Interviewer: A tyrosine on a loop of the zinc-dependent sulfurtransferase SufU meets two helices of our starting design, a 91-residue minibinder.

The target sequence is: MKLEQMYQEVILDHYKNPQHAGLRTPFDAEVHHINTSCGDEVTLRVRLSGDRSTVEDISYDAQGCSISQASTSVMAEELIGQPVESAFAKLGEFEKMVTSRGELEGDEDLIGDGIAFAGVSRYPARVKCALLGWKAFEAAVLDAGVSQSSHDRPDDRPADSPAPDVAHREDPLPDNARPTERTAQ

The starting binder is: SARDYIISLMEEAIKETEDGKEVAEIFEAIIEMGANFGVSVDDLKEFKKMAEDYYNSVIDKGPEKDKESIKNQFEKLMDFVNEMIEVAKAQ

Predicted structure:
């Protein structure tokens, strides 16, 4: 009972004192993810080392339930400074734990404070809350790896410019001069 | 006891936090923690009532601009607690 109370205080502490929150520049990729079940959302940026092998920074703006916010804080604390391979191993352990339906406690050596979320796996609606930031991180790293050829900097893509919802689909219009810019007419 | 601890944390959140949306988010974290220790259906109903009483006490006091976000957050909290109650009843 007392040990479990300590894990519960980790979640509350990360909710009240979010680690590494606030969107920062420079960054190599930014993603925006929404949990459509409950409307939680995160905007997450990653900065990788020049050779793409190390997570140099993670910054984010998370809104929604306390579980998604606290989980994103734990994720940032665990993954900043890690080799990308290690970060993905940690993500895999966390996801396995929270999808385990209460059967797995997680590996504290691998995911640190992330083990505090083990109980989430008993509530299917909360699994997505716990994973939102971790999945956003995965998407951002993959996007940064693909986009390292210099077009993912935010300097020429203001938020009001239609960065069309390309992150949601890959039905590219080959000539992408499609009337999207003409629909504003 | 887990019940008494959860209630004390909820009371502290009410006293120390002025933003109703934030209180709802803290309640969610607190109640999620409590449910992992096998609190009873009656305990969960008590936590639910405490949250409802708080919501009713604040929804008409704050700035109009905040009412929708507070309402939405408390609706999410109620949906979560109701799910926890149903899972607890099934055990």
């Amino acid at each position: 009972m007392k040990l479990e109370q300590m894990y519960q205080e980790v979640i509350l502490d990360h909710y009240k004192n979010p680690q590494h929150a606030g969107l920062r520049t420079p960054f190599d990729a930014e993603v925006h993810h929404i949990n459509t079940s409950c409307g939680d959302e995160v905007t997450l940026r990653v900065r990788l080392s020049g050779d793409r092998s190390t997570v140099e920074d993670i910054s984010y703006d998370a809104q929604g339930c306390s579980i998604s916010q606290a989980s994103t804080s734990v994720m940032a604390e665990e993954l900043i400074g890690q080799p990308v391979e290690s970060a993905f191993a940690k993500l895999g352990e966390f996801e396995k734990m929270v999808t385990s339906r209460g059967e797995l406690e997680g590996d504290e050596d691998l995911i640190g404070d992330g083990i505090a979320f083990a109980g989430v796996s008993r509530y299917p609606a909360r699994v997505k809350c716990a994973l939102l930031g971790w999945k956003a991180f995965e998407a951002a790293v993959l996007d940064a790896g693909v986009s390292q050829s210099s077009h993912d900097r935010p300097d020429d893509r203001p938020a009001d410019s239609p960065a069309p919802d390309v992150a949601h689909r890959e039905d590219p219009l080959p000539d992408n001069a499609r009337p999207t810019e003409r629909t504003a007419q | 006891s887990a019940r008494d601890y959860i209630i004390s944390l909820m009371e502290e959140a009410i006293k120390e936090t002025e933003d109703g949306k934030e209180v709802a988010e803290i309640f969610e974290a607190i109640i999620e923690m409590g449910a992992n220790f096998g609190v009873s259906v009656d305990d969960l109903k008590e936590f639910k009532k405490m949250a409802e009483d708080y919501y009713n006490s604040v929804i008409d006091k704050g700035p109009e601009k905040d009412k929708e976000s507070i309402k939405n957050q408390f609706e999410k909290l109620m949906d979560f607690v109701n799910e926890m109650i149903e899972v607890a009843k099934a055990q």

How far can we trust what is said about this pair?

Designer: The structures and binding effects are all computed predictions, so experiments might show something different.

Interviewer: Is replacing the binder's glutamine 73 with valine favourable or unfavourable for binding?

Designer: Unfavourable, by prediction. Gln73, on helix 4, only grazes the target's Cys65, yet with valine the binder has no reliable placement. So faint a contact does not explain the loss. The starting design remains the incumbent, the best so far, on which each variant is built.

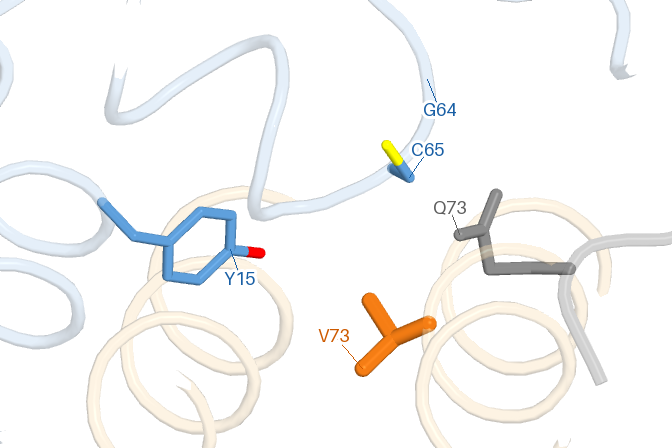
Glutamine 73 to valine, overlaid on the earlier pose near target Tyr15, Gly64 and Cys65, with the old side chain gray, the new one orange and target residues blue. In every panel, a dashed line is a polar contact in that particular model; a bond that most other predictions lack is treated as absent in the text.

Interviewer: Does glutamate 32 to methionine leave affinity intact?

Designer: Predicted affinity actually rises, and by a lot. On helix 2, Glu32 rests against the target's Ile67; methionine keeps that contact and reaches Val120 too. A nonpolar side chain probably suits this greasy patch better than a charge. Elsewhere, binder Phe80 gains contact with the target's loop tyrosine, Tyr123, while binder Glu28 loses a salt bridge to target Arg126. This variant becomes the incumbent.

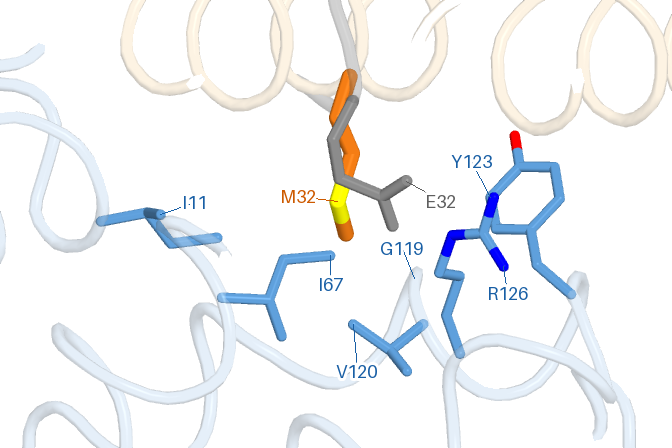
Glutamate 32 to methionine, with target Ile67, Val120, Tyr123 and Arg126.

Interviewer: Is the glutamate 25 to leucine variant better, worse or the same as the incumbent?

Designer: Better, as modelled. Glu25 on helix 2 touches and hydrogen-bonds to the target's Tyr15. Leucine gives up that bond but lies against both Tyr15 and Cys65, keeping the backbone hydrogen bond to target Ser66. Binder Glu22 now bonds to Tyr15, so the design seems to gain nonpolar contact while the tyrosine retains a polar partner. Leu25 is carried forward.

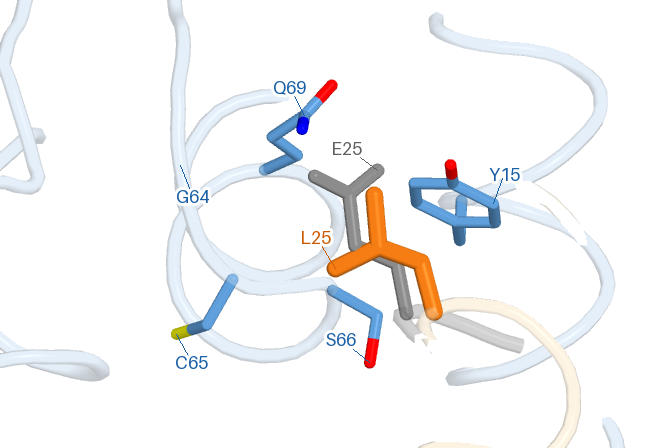
Glutamate 25 to leucine, with target Tyr15, Cys65 and Ser66.

Interviewer: Is glutamate 18 to aspartate harmful or helpful to the complex?

Designer: Neither; the prediction is roughly neutral. This binder loop position makes no lasting contact with the target with either side chain, so shortening it while keeping the charge presumably matters little. The incumbent stays.

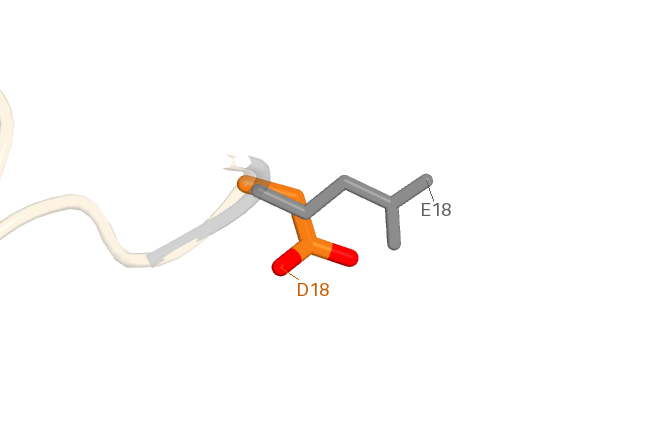
Glutamate 18 to aspartate, with no target residue near enough to draw.

Interviewer: Should glutamate 28 to asparagine, together with glutamate 83 to lysine, go into affinity maturation?

Designer: No; the pair is predicted to undermine binding severely. In the incumbent, Glu28 on helix 2 hydrogen-bonds to the side chain and backbone of target Ser66, and its salt bridge to Arg126 comes and goes between models. Glu83 on helix 4 touches target Tyr123. The variant has no dependable bound arrangement. Removing two negative charges and adding a positive one near an arginine may be the trouble, but neither replacement can be blamed alone. Both glutamates stay.

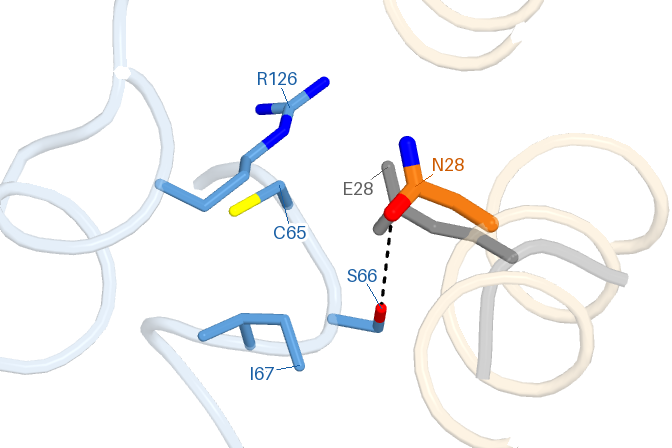
Glutamate 28 to asparagine, with target Cys65, Ser66, Ile67 and Arg126.

Interviewer: Is phenylalanine 37 to asparagine favourable or unfavourable?

Designer: Neither; it looks neutral in the model. Phe37 on helix 2 leans on the target's Gln5 and Gln8, whereas asparagine touches only Gln8 and hydrogen-bonds to it. Against such polar neighbours, a hydrogen bond may make up for the lost ring. The incumbent is unchanged.

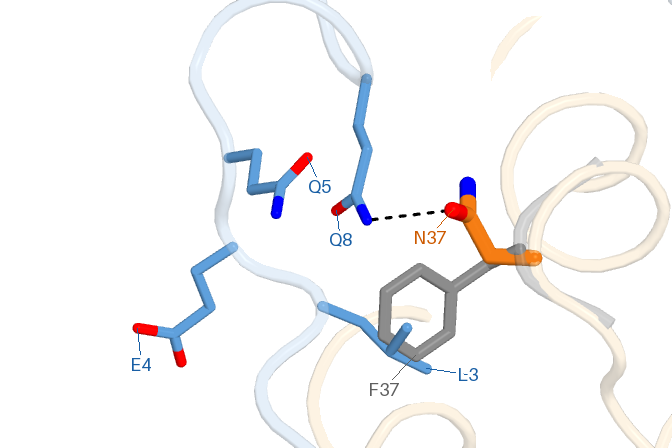
Phenylalanine 37 to asparagine, with target Leu3, Glu4, Gln5 and Gln8.

Interviewer: Does affinity survive tyrosine 5 to asparagine?

Designer: Yes, predicted affinity is intact. Tyr5 on helix 1 hydrogen-bonds to the target's Glu9; asparagine bonds to and touches the neighbouring Gln8 instead. Other contacts shift, including a new hydrogen bond from binder Asn36 to the backbone of target Gly119. The exchanges appear to balance, and Tyr5 is retained.

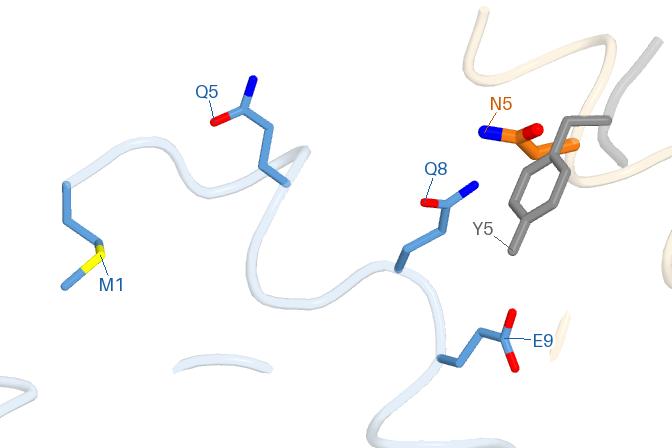
Tyrosine 5 to asparagine, with target Met1, Gln5, Gln8 and Glu9.

Interviewer: How does glutamate 28 to arginine with phenylalanine 80 to valine compare with the incumbent?

Designer: Far worse, in the prediction. Glu28 normally bonds to target Ser66 and can pair with Arg126, while Phe80 on helix 4 fits against target Ile67, Tyr123 and Arg126. With both replaced, the binder cannot be placed with confidence. Arginine could repel Arg126, and valine may be too short to fill the ring's space, though their effects cannot be separated here. Neither is kept.

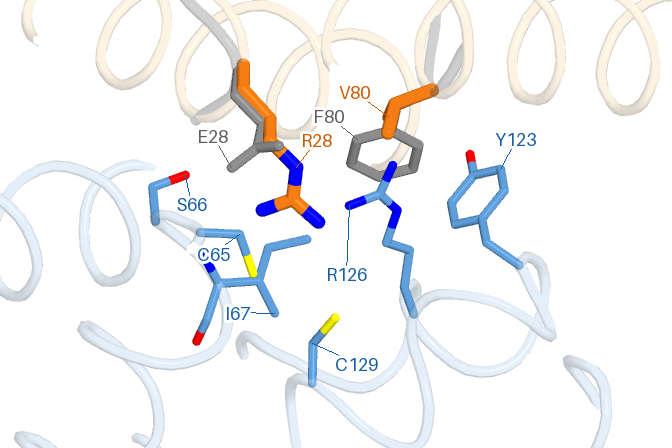
Glutamate 28 to arginine and phenylalanine 80 to valine, overlaid on the earlier pose near target Ser66, Ile67, Tyr123 and Arg126.

Interviewer: Does tyrosine 5 to glycine, combined with glutamate 83 to arginine, help or harm the complex?

Designer: It is expected to harm it. Gly5 loses the hydrogen bond to target Glu9 and only brushes Leu3, while Arg83 scarcely reaches target Tyr123, which glutamate rested against. Glycine may loosen helix 1, and arginine brings positive charge near the target's Arg126; either could contribute. The incumbent stands.

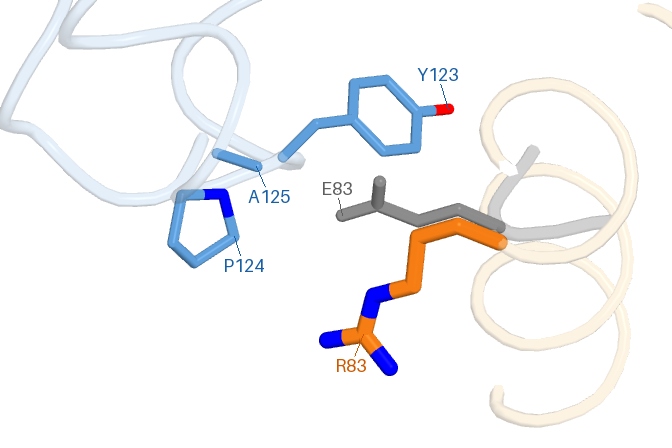
Glutamate 83 to arginine, with target Tyr123, Pro124 and Ala125.

Interviewer: Do alanine 29 to leucine and valine 87 to proline, as a pair, belong in affinity maturation?

Designer: No; they seem to weaken modelled binding. Ala29 on helix 2 touches target Leu12, and leucine adds Ile11, Tyr15, Ser66, Ile67 and Ala70. However, binder Leu25 loses its contact with Tyr15, and binder Met32 its contact with Tyr123. On helix 4, proline gives up valine's hold on target Arg122 and Tyr123. Leucine may crowd its neighbours, or proline may distort the helix. Extra contacts at one position need not improve the whole, and the pair is dropped.

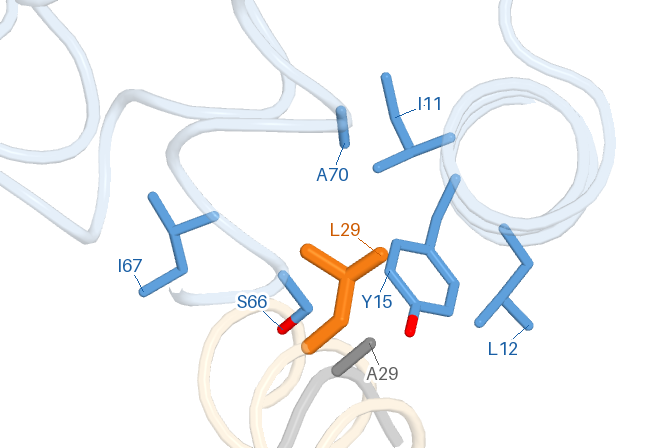
Alanine 29 to leucine, with target Ile11, Leu12, Tyr15, Ser66, Ile67 and Ala70.

Interviewer: Is glutamate 22 to leucine plus phenylalanine 80 to glutamine favourable or unfavourable?

Designer: Strongly unfavourable, as computed. Glu22 on helix 2 touches and hydrogen-bonds to target Tyr15, a bond that leucine's side chain cannot make. Glutamine puts a polar amide where Phe80's ring meets target Ile67, Tyr123 and Arg126. No trustworthy complex emerges, so these are plausible causes whose shares are unknown. The incumbent keeps both residues.

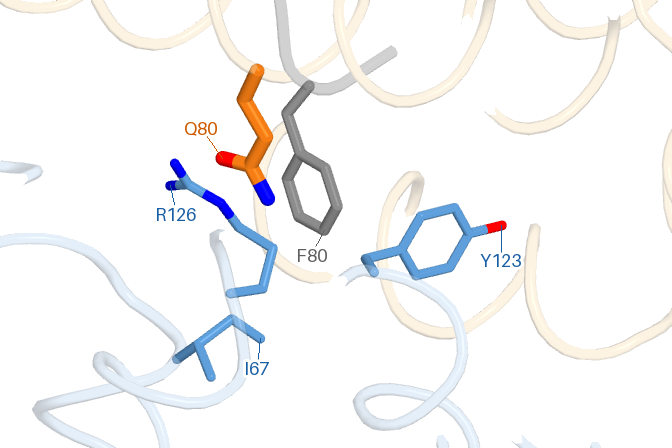
Phenylalanine 80 to glutamine, with target Ile67, Tyr123 and Arg126.

Interviewer: Does isoleucine 26 to threonine leave affinity intact?

Designer: Yes, according to the prediction. Ile26 on helix 2 sits against the target's Tyr15, while threonine hydrogen-bonds to the adjacent Lys16 instead. The position apparently can use either a nonpolar or a polar partner. With no clear gain, Ile26 stays.

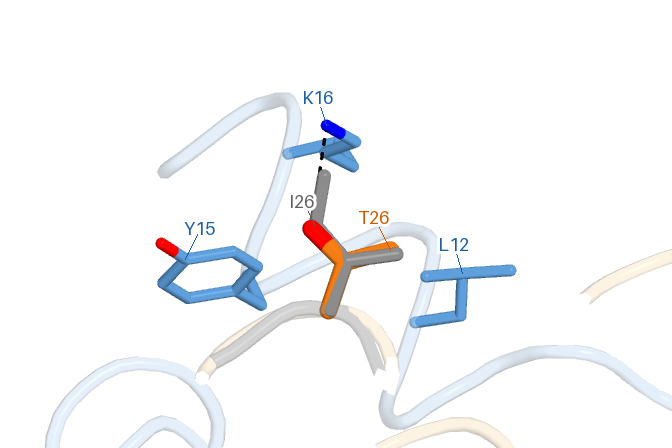
Isoleucine 26 to threonine, with target Leu12, Tyr15 and Lys16.

Interviewer: Is methionine 32 to phenylalanine with phenylalanine 37 to methionine better, worse or the same?

Designer: Better, in predicted binding. In the incumbent, Met32 contacts target Gly119, Val120 and Tyr123. Phenylalanine keeps these and also reaches Ile11 and Ile67. Met37 holds on to target Gln8 but lets go of Gln5. The ring plausibly fills the hydrophobic pocket more completely, although no variant isolates it. Both replacements enter the new incumbent.

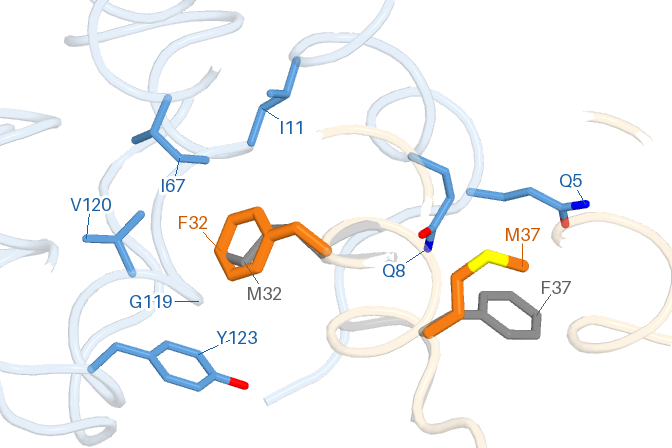
Methionine 32 to phenylalanine and phenylalanine 37 to methionine, with target Gln8, Ile11, Ile67, Val120 and Tyr123.

Interviewer: Is glutamate 83 to tryptophan harmful or helpful?

Designer: Neither; it is modelled as about neutral. In this incumbent, Glu83 touches target Tyr123 and forms a salt bridge with Arg126. Tryptophan keeps the tyrosine contact and loses the bridge, but binder Glu28 pairs with Arg126 instead, which may compensate. The replacement is not adopted.

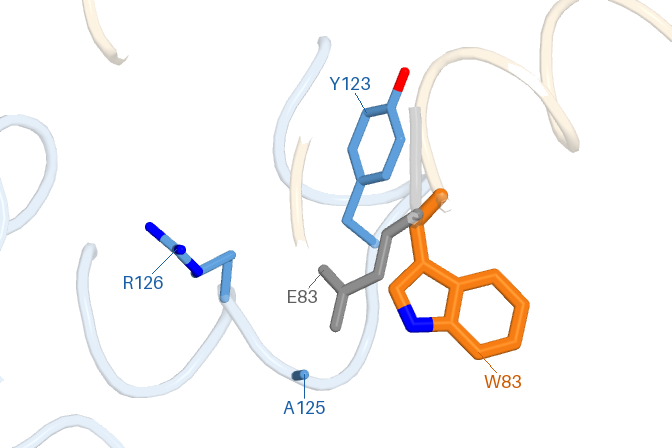
Glutamate 83 to tryptophan, with target Tyr123, Ala125 and Arg126.

Interviewer: Should glutamate 83 to leucine go into affinity maturation?

Designer: It is optional; predicted binding seems unaffected. Leucine also rests on target Tyr123, and binder Glu28 again takes over the salt bridge to Arg126. Position 83 therefore appears not to need a negative charge, at least while Glu28 is present. The incumbent keeps Glu83.

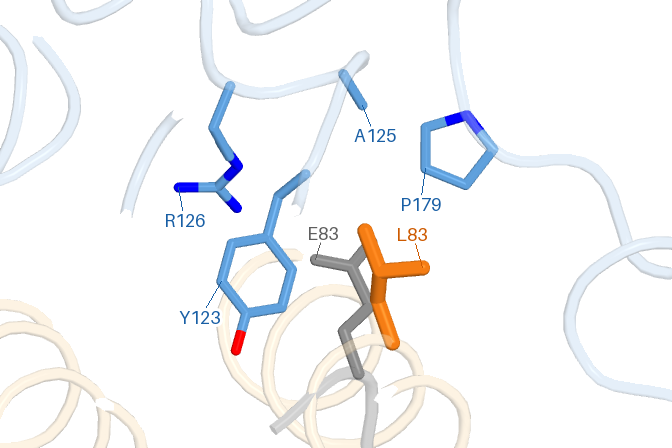
Glutamate 83 to leucine, with target Tyr123, Ala125, Arg126 and Pro179.

Interviewer: Is methionine 84 to arginine favourable or unfavourable?

Designer: Unfavourable, by a wide predicted margin. Either side chain on helix 4 touches target Tyr123, but with arginine, binder Phe80 comes away from target Ile67 and Tyr123, and binder Lys76 loses its hydrogen bond to the backbone of target Cys38. New contacts from binder Glu28 and Asn36 do not make up for this. A positive charge near the target's Arg126 may unsettle this face of the helix. Met84 stays.

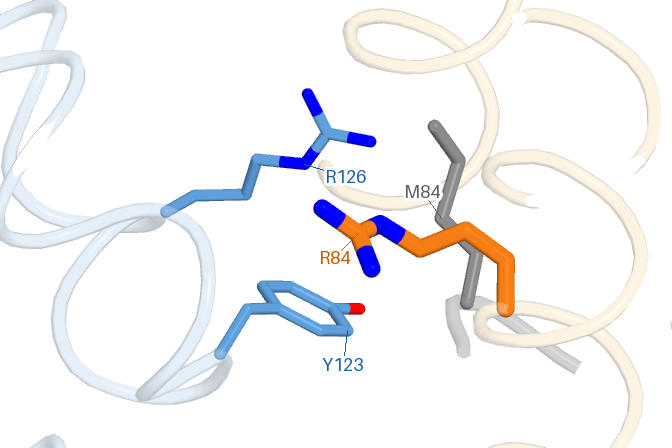
Methionine 84 to arginine, with target Tyr123 and Arg126.

Interviewer: Which design comes out best overall?

Designer: The one carrying glutamate 25 to leucine, glutamate 32 to phenylalanine and phenylalanine 37 to methionine. It is predicted to bind far better than the start, with a confidently modelled interface.

Its sequence is: SARDYIISLMEEAIKETEDGKEVALIFEAIIFMGANMGVSVDDLKEFKKMAEDYYNSVIDKGPEKDKESIKNQFEKLMDFVNEMIEVAKAQ

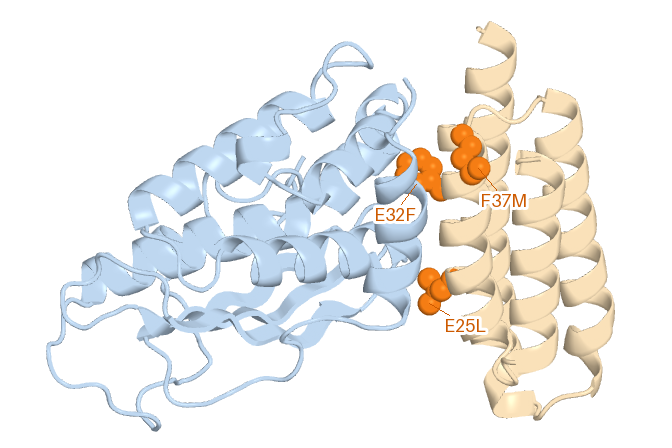
The whole final complex, with the target pale blue, the binder pale orange and side chains that differ from the start as orange spheres.

Interviewer: What does this target want from a binder?

Designer: The predictions favour nonpolar side chains on helices 2 and 4, with polar bonds alongside. Binder position 32 does best with a large hydrophobic residue among target Ile11, Ile67, Val120 and Tyr123, and position 25 with leucine against target Tyr15 and Cys65. They favour keeping binder Met84, Phe80 and Val87 around Tyr123, a small Ala29, and the hydrogen bonds from Glu28 to target Ser66 and Glu22 to target Tyr15. Of those six, only Met84 is replaced on its own, so the case for the others is less certain.

Binder positions 5, 18, 26 and 37 tolerate the polar replacements tried, and position 83 accepts leucine or tryptophan. The predictions argue against positive charge near the target's Arg126, most clearly at binder position 84 and possibly at 28 and 83. On the evidence of paired replacements, they also discourage losing the ring at position 80 or putting glycine or proline into the helices.